# A nanobody against a Cupriavidus universal stress protein

The binder, a 122-residue nanobody, covers a patch of a Cupriavidus universal stress protein where a strand runs through a short loop into a helix. The patch combines hydrophobic side chains with charged ones of both signs.

Target sequence: MFKTILVAIDGSRSAERALDQAIDIARAMQSRIEVLHITVDPDFLFDTSVLAPMEIRNRMIERGKKVLNVADERLRAAGVTHRATLLEESATPGQVPSVICMHADATNADLIVMGTHGLRGIRRLVLGSAAEGVIRQTAKPVLLVKSELPE

Starting binder: QVQLQESGGGLVQAGDSLRLSCTTSGSFFRYFTFGWFRQAPGEEREFGASIGSHGSTKYADSVKGRFTISRDNAKNTVYLQMNSLKAEDTAVYYCAARLGRITTRPDKYDYWGQGTQVTVSS

Co-folded model of the target and the binder:
């Protein structure tokens, strides 16, 4: 029985669909949702060659707040008990799976829900590196949600 | 596994200073917000001080100006410097950690140490 569901989101389409799926499960099972946003490499999101380090950090935090605000609105509209967490310190790509798994343990999550791919959306890979890393590191059930229209 | 370990407690006289330390296992120290909470016998756990991952701080009014929280990311250690100690500061002091922003609410912290006793005699 899934009492606590951890959903990792980054603003990608697959993460948005992952949240949709987690909401459906949580409503059926009266689960609570822990929503986690981990800030990613700023070079992917912004032109960091022209920004001061503090400005980069501020933009990362503001983007993360917007991603979580959208999730919060959807969870409230669905009537799902939830808590949203923004990791303000940027994680290296290799540490992202470990942070997700650590937070799942800390919150006693019994299901992890995430997209198969992040913002980079590399079509030729079967899974994104975060999803693959989580699967390798946790014994908890993981639900991976694809973006639409796999060809 | 994240584990927090406090040290530095003990018996001191009123007016003395004492420094508590909290170390964390693993490689995730830099991501955490840390808090120091305290619990006197027969009372609820009370917020003392907190420090965010980027160094912002917050203090309870009862300790502001006397206590200073700091962090050393190189040593994976959080400190609570307690000056001008009073008998009412006698309590078990707990280090706590969370991902996310500073909060004064103990129910929002996910990791806790075992606590260290501070006793202030007059």
């Amino acid at each position: 029985m899934f009492k606590t569901i951890l959903v990792a989101i980054d603003g990608s389409r697959s993460a948005e669909r992952a949240l949709d799926q987690a909401i459906d499960i949580a409503r059926a099972m009266q689960s609570r949702i822990e929503v986690l946003h981990i800030t990613v490499d700023p070079d992917f999101l912004f032109d960091t060659s022209v920004l001061a380090p503090m400005e980069i950090r501020n933009r990362m935090i503001e983007r993360g707040k917007k991603v979580l605000n959208v999730a919060d609105e959807r969870l409230r509209a669905a009537g799902v008990t939830h808590r949203a967490t923004l990791l303000e310190e940027s994680a290296t790509p290799g540490q992202v799976p470990s942070v997700i798994c650590m937070h799942a343990d800390a919150t006693n999550a019994d299901l992890i829900v995430m997209g198969t791919h992040g913002l980079r959306g590399i079509r030729r890979l079967v899974l994104g590196s975060a999803a693959e890393g989580v699967i390798r590191q946790t014994a908890k059930p993981v639900l991976l949600v694809k973006s639409e229209l796999p060809e | 596994q994240v584990q927090l370990q406090e040290s530095g407690g003990g018996l001191v006289q009123a007016g003395d200073s004492l420094r508590l330390s909290c170390t964390t296992s693993g490689s995730f120290f830099r991501y955490f917000t840390f808090g120091w909470f305290r619990q006197a016998p027969g009372e609820e756990r009370e917020f003392g001080a907190s420090i965010g991952s980027h160094g912002s701080t917050k203090y309870a009014d009862s300790v502001k100006g006397r206590f200073t929280i700091s962090r050393d990311n190189a040593k994976n250690t959080v400190y609570l410097q307690m000056n001008s100690l009073k008998a009412e500061d006698t309590a078990v002091y707990y280090c706590a950690a969370r991902l996310g922003r500073i909060t004064t609410r103990p129910d929002k912290y996910d990791y806790w140490g075992q606590g260290t006793q501070v006793t202030v005699s007059s």

Every binding verdict here comes from a prediction, and the structures too are computed rather than measured. Residues are numbered sequentially along each chain, not by an antibody scheme.

On the target, the strand presents Arg83 and Leu87, the loop Glu88 and Glu89, and the helix Gln95, Ser98, Val99, Met102, His103 and Ala106. The binder meets them mainly with its CDR1 and CDR3 loops. Each variant is made from, and compared with, the best design so far, called the template.

## The helix face and the neighboring strand

In Y31F+R101N, the binder's Tyr31 starts against the target's Leu87, Glu89, Ala91, Gln95 and Val99, with a hydrogen bond to Gln95. Its Arg101 forms a salt bridge with target Glu88 but lies near the like-charged Lys65. The pair yields a binder predicted to be tighter, which becomes the template. Phe31 keeps the packing without the hydrogen bond, and Asn101 hydrogen-bonds to Glu88. Elsewhere, binder Tyr111 gains contact with target Met102, and binder Arg98 no longer sits close to target Arg83. Less charge repulsion or a more hydrophobic ring may help, but neither mutation can be credited alone.

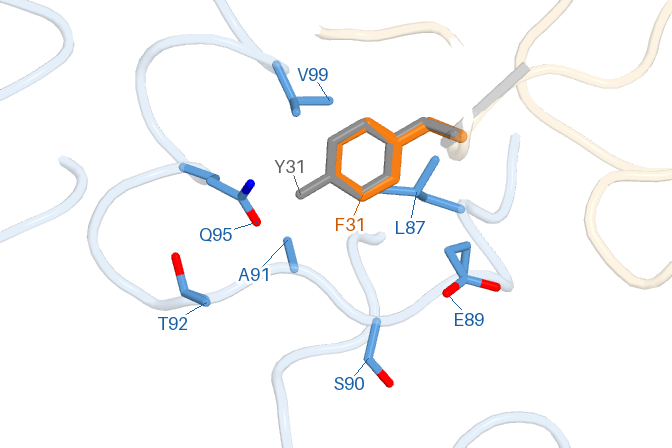
Y31F is shown with the old side chain in gray, the new one in orange, and target residues including Leu87, Gln95 and Val99 in blue. Here and below, any dashes link polar atoms that lie close in one sampled model; only those that persist from model to model count as bonds in the text.

The binder's Phe28 rests on Ser98, Val99 and Met102 of the target helix. If F28D is introduced, the predicted verdict is severe impairment. The variant cannot be placed reliably on the target. Aspartate probably costs twice, removing a broad nonpolar contact and putting a charge where it would lose water without gaining a partner.

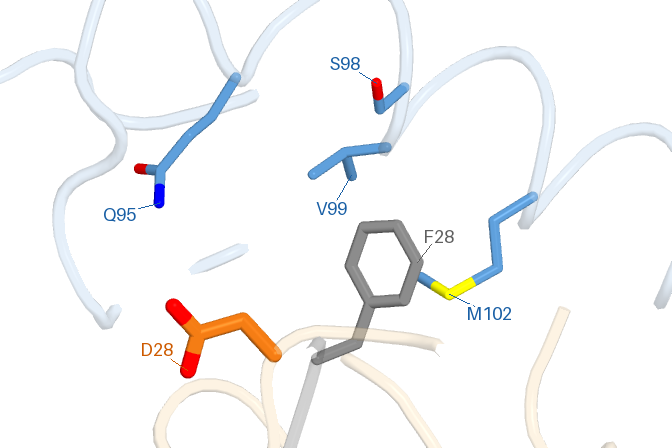
F28D is laid onto the template's pose beside target Ser98, Val99 and Met102.

F32V+L99M changes two more binder residues around target Met102: Phe32 leans on it, while Leu99 touches it along with Leu87 and His103. Predicted binding strength is lower than for the template. No dependable pose emerges to separate the effects. Valine may be too short to replace the ring, or flexible methionine may fit less snugly than leucine.

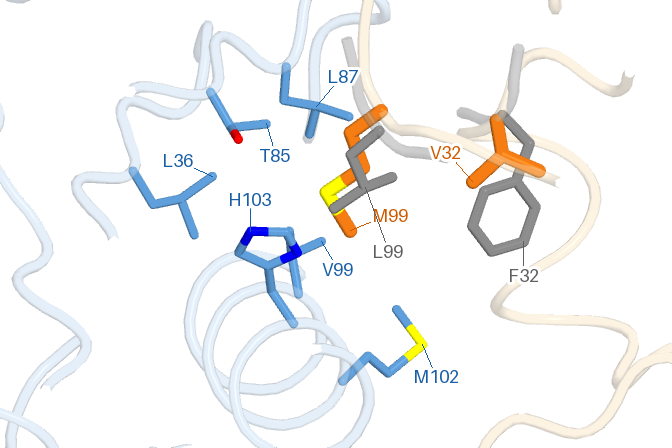
L99M and F32V appear with target residues including Leu87, Met102 and His103.

F28H+N101Y replaces the binder's Phe28, on the target helix, and Asn101, hydrogen-bonded to target Glu88. Set against the template, its modeled binding is judged far worse, and its position on the target is uncertain. Histidine is aromatic but smaller and more polar than phenylalanine, so it may cover Val99 and Met102 poorly. The bulky tyrosine could also contribute.

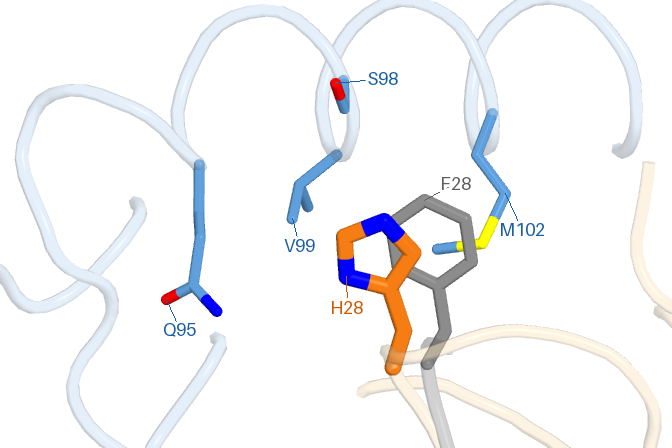
F28H is overlaid on the template's pose near target Ser98, Val99 and Met102.

F28V+G100L alters the same phenylalanine together with binder Gly100, which only grazes Thr85 and Leu86 on the target strand. In predicted binding, this variant is greatly impaired, with no trustworthy pose. Valine is hydrophobic but probably lacks the ring's reach, while leucine may crowd a place where glycine needs almost no room.

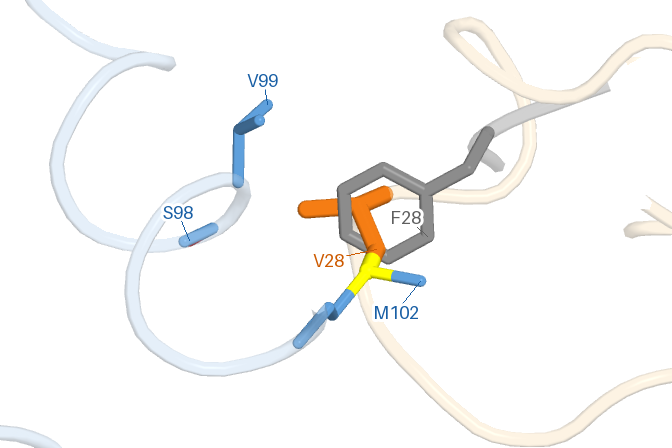
F28V is shown with target Ser98, Val99 and Met102.

F31Y+N101L returns a hydroxyl to the binder ring lying between target Leu87, Glu89 and Val99, and replaces the asparagine bonded to target Glu88. Modeling suggests that the binder loses affinity. Tyr31 hydrogen-bonds to Gln95 again, Leu101 lies against Leu86 and Glu88, and binder Ser53 gains a bond to Glu88. However, binder Arg30 loses its hydrogen bonds to target Ser90 and Gln95, and binder Leu99 leaves Leu87. The new contacts apparently do not repay these disturbances.

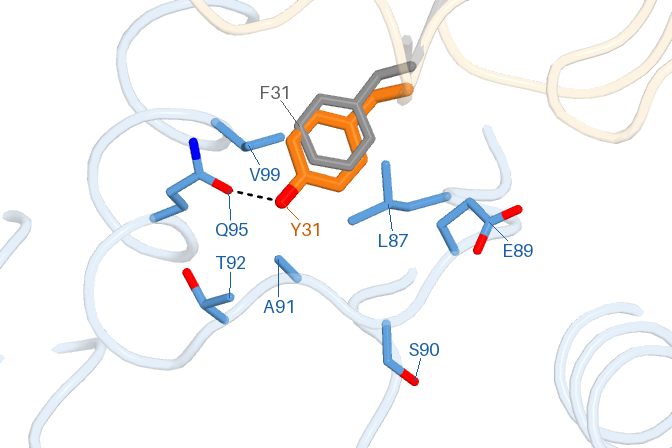
F31Y appears among target residues including Leu87, Glu89, Gln95 and Val99.

## CDR3 along the strand and the end of the helix

F32Y+D110V changes the binder's Phe32, on target Met102, and Asp110, which forms a salt bridge with target Arg83. Together they yield a binder predicted to be much looser, with no reliable placement. Valine cannot pair with arginine, making the lost salt bridge a plausible cause, although the added hydroxyl at position 32 may share the blame.

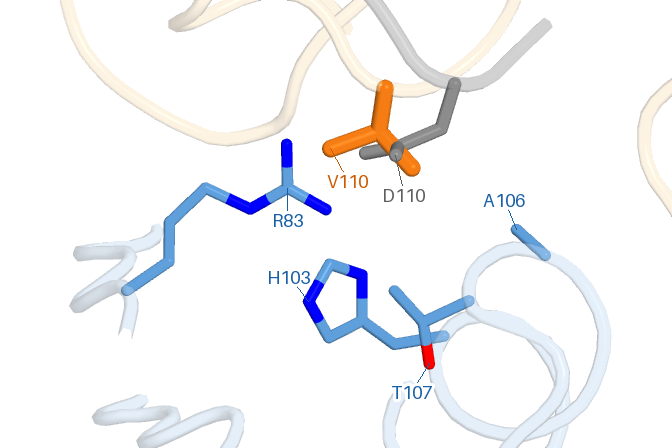
D110V is shown with target Arg83, His103, Ala106 and Thr107.

G100Y+Y111N involves binder Gly100, which skims the target strand, and Tyr111, which touches target Met102 and Ala106 and hydrogen-bonds to the Met102 backbone. If both mutations are introduced, the computed verdict is major impairment. The pose is unresolved. A ring at 100 may obstruct the strand or distort CDR3, and polar asparagine may be a poor neighbor for Ala106.

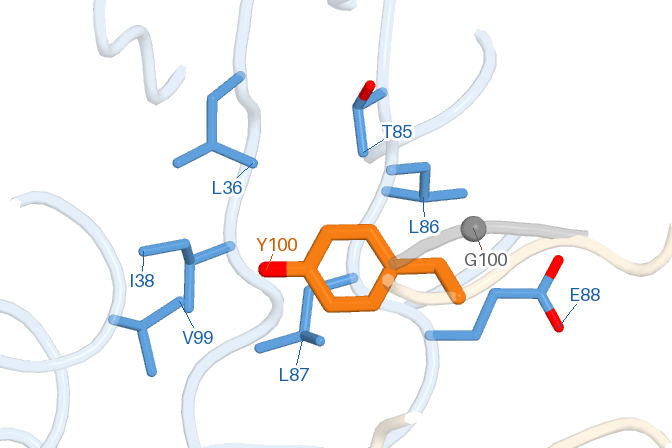
G100Y is laid onto the template's pose near target residues including Thr85, Leu86 and Leu87.

N101T exchanges the binder's hydrogen-bond partner for target Glu88 with another small polar residue. Predicted binding strength seems about level with the template, which keeps Asn101. Thr101 hardly reaches Glu88, suggesting that this hydrogen bond contributes little. An exposed bond can be worth little because water offers both partners a substitute.

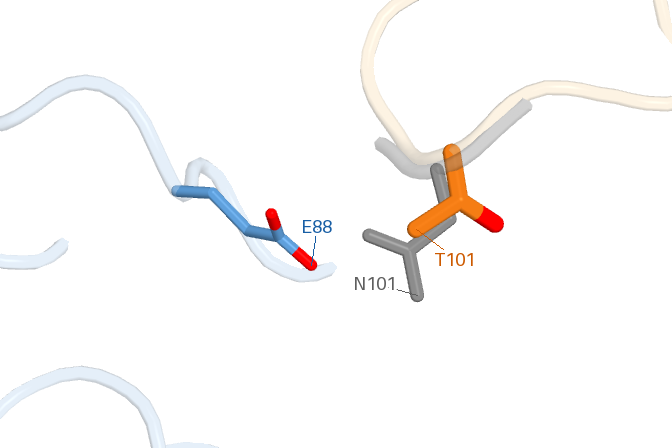
N101T is shown beside target Glu88.

F32D+D110N puts a charge in place of the binder ring on target Met102 and neutralizes the aspartate paired with target Arg83. Compared with the template, its computed binding is judged far worse, and no credible pose is found. Either change could be responsible: aspartate is a poor match for methionine, and asparagine keeps aspartate's shape but lacks its attraction to arginine.

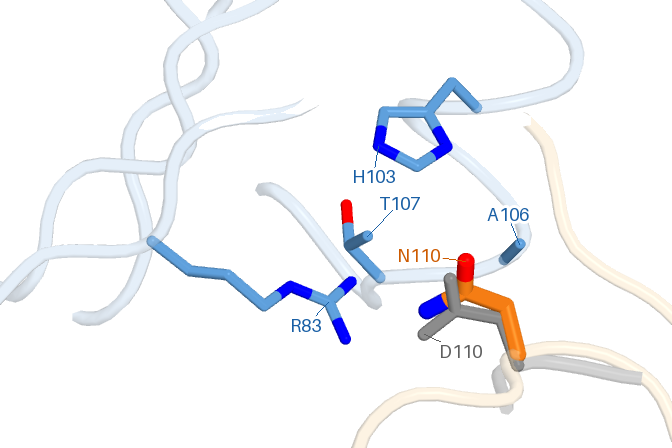
D110N is overlaid on the template's pose with target Arg83, His103, Ala106 and Thr107.

Y111D changes only the binder tyrosine lying against target Met102 and Ala106. Binding is predicted to be heavily impaired, and the variant has no well-defined pose. A carboxylate is probably unwelcome beside these nonpolar side chains and the helix's backbone oxygens. The result does not separate the cost of adding aspartate from that of removing tyrosine.

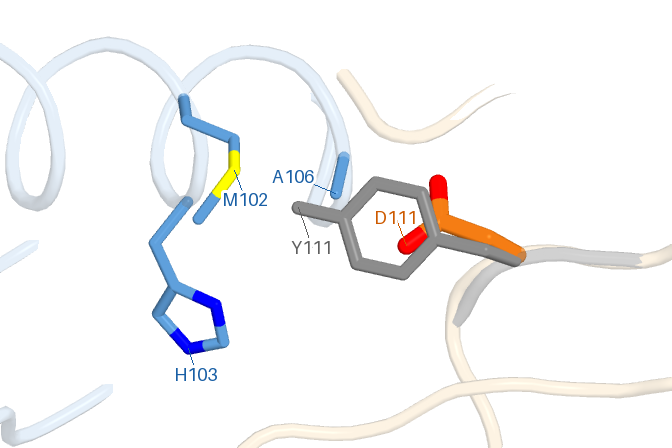
Y111D is laid onto the template's pose beside target Met102, His103 and Ala106.

## CDR1 from the helix to the acidic loop

F28W+G100R enlarges both the binder ring on target Ser98, Val99 and Met102 and the glycine beside target Thr85 and Leu86. Modeling suggests a large loss of affinity and leaves the placement unsettled. Tryptophan may be too large, or arginine may not fit by the strand. The substitutions at Gly100 have each come with another mutation, so its importance remains an inference.

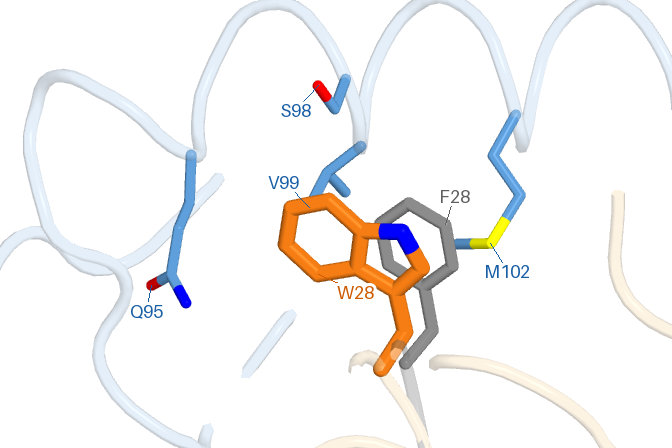
F28W is overlaid on the template's pose with target Gln95, Ser98, Val99 and Met102.

R30Y replaces a binder arginine that lies along target Glu89, forms a salt bridge with it, and hydrogen-bonds to Gln95 and the Ser90 backbone. The mutation yields a binder predicted to be looser. Tyr30 still touches Glu89 and bonds to Gln95, but the salt bridge and backbone bond disappear, and binder His54 loses its packing against Glu89. The acidic loop seems to prefer arginine's positive charge and multiple hydrogen-bond donors.

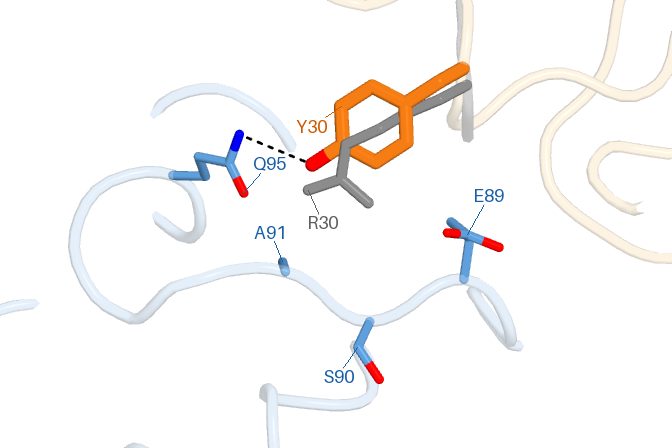
R30Y appears with target Glu89, Ser90, Ala91 and Gln95.

## The edge around target Arg83 and Ala106

The binder's Lys108 hydrogen-bonds through its backbone to target Arg83. If K108E is introduced, the predicted verdict is improvement, and this variant becomes the template. Glu108 keeps the backbone bond, while binder Arg98 comes close to Arg83 again, so the direct contacts do not explain the gain. Reversing the charge may make this positive neighborhood more favorable even without a new salt bridge.

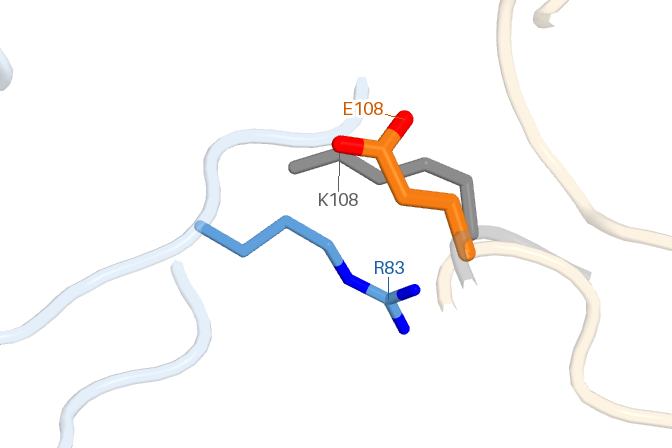
K108E is shown beside target Arg83.

S56D+Y111V changes binder Ser56, a CDR2 residue with no lasting target contact, and Tyr111, which in this template touches target Ala106 and bonds to the Met102 backbone. Predicted binding strength is far higher than for the template, and both mutations are carried forward. Asp56 still has no steady partner, and Val111 only brushes Ala106. Binder Gln1 now rests on target Asp105, while binder Arg30 and Leu99 lose their packing on Glu89 and Leu87, respectively. These contacts do not account for so large a gain, and neither mutation is tested alone. Tyrosine is evidently dispensable here, which suggests that the trouble with Y111D lies in the aspartate.

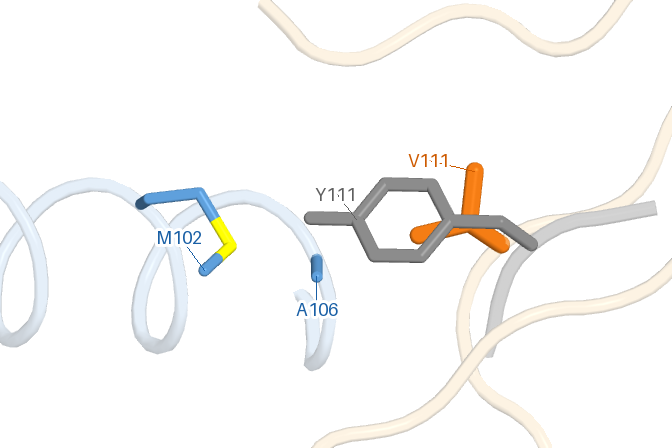
Y111V appears with target Met102 and Ala106.

D110W replaces the binder aspartate that pairs with target Arg83 and now also touches Ala106. In modeled binding, the variant is severely impaired. Trp110 spreads over the target's Arg83, His103, Ala106 and Thr107, but the salt bridge is gone. So are binder Gln1's packing on Asp105 and Asn101's bond to Glu88. Broader contact, even with binder Arg98 farther from Arg83, apparently cannot replace a compact charge pair.

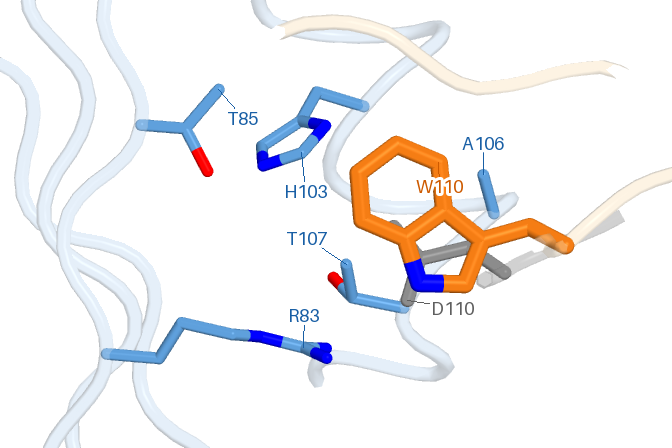
D110W is shown among target residues including Arg83, His103, Ala106 and Thr107.

F31W+D110E enlarges two binder residues while keeping their chemical class: Phe31, on target Leu87, Glu89, Ala91 and Val99, and Asp110, on target Arg83 and Ala106. Modeling suggests a steep loss of affinity, so the template stays. Trp31 adds contact with Gln95, Glu110 keeps the salt bridge and reaches Thr107, and binder Leu99 regains Leu87. Against that, binder Arg30 loses its bond to Gln95, and Gln1 its packing on Asp105. The contacts explain the size of the drop poorly, though either larger side chain might strain the fit.

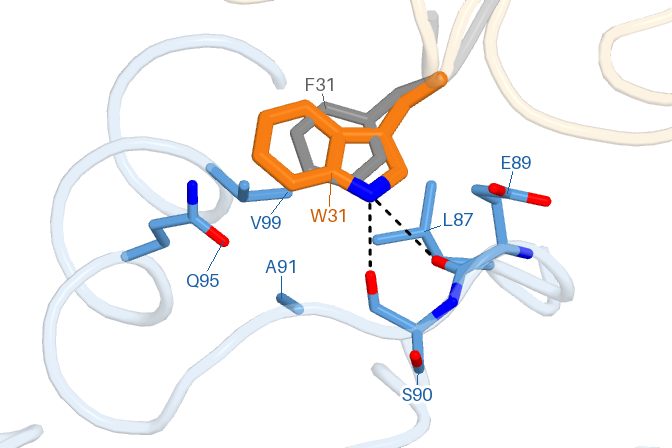
F31W appears with target residues including Leu87, Glu89, Gln95 and Val99.

## The interface as a whole

The best design carries Y31F+S56D+R101N+K108E+Y111V. It is predicted to bind far better than the starting nanobody, and its interface is modeled with confidence.

Final binder: QVQLQESGGGLVQAGDSLRLSCTTSGSFFRFFTFGWFRQAPGEEREFGASIGSHGDTKYADSVKGRFTISRDNAKNTVYLQMNSLKAEDTAVYYCAARLGNITTRPDEYDVWGQGTQVTVSS

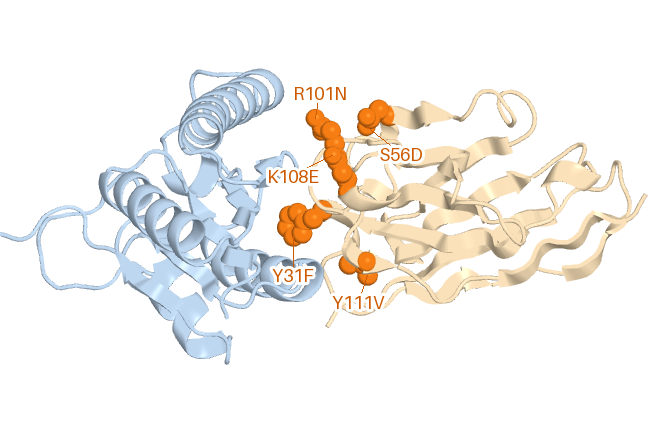
The final complex shows the target in pale blue, the binder in pale orange, and the side chains that differ from the start as orange spheres.

The predictions favor a closely fitted hydrophobic center, with binder Phe28, Phe31, Phe32 and Leu99 covering the target's Leu87, Val99 and Met102. The evidence is most direct for Phe28, since the others change only in pairs. Opposite charges flank this center: binder Arg30 meets target Glu89, and the short, acidic Asp110 meets target Arg83.

Toward the edges, the predictions favor glutamate over lysine at binder position 108 and accept a small polar residue, asparagine or threonine, at 101. Asp56 and Val111 are favored as a pair, and glycine is the cautious choice at 100.

They argue against aspartate at binder positions 28 and 111, against giving up either salt bridge, and, less directly, against enlarging the central rings to tryptophan. On this surface, suitable size and charge appear to matter more for predicted binding than touching additional target residues.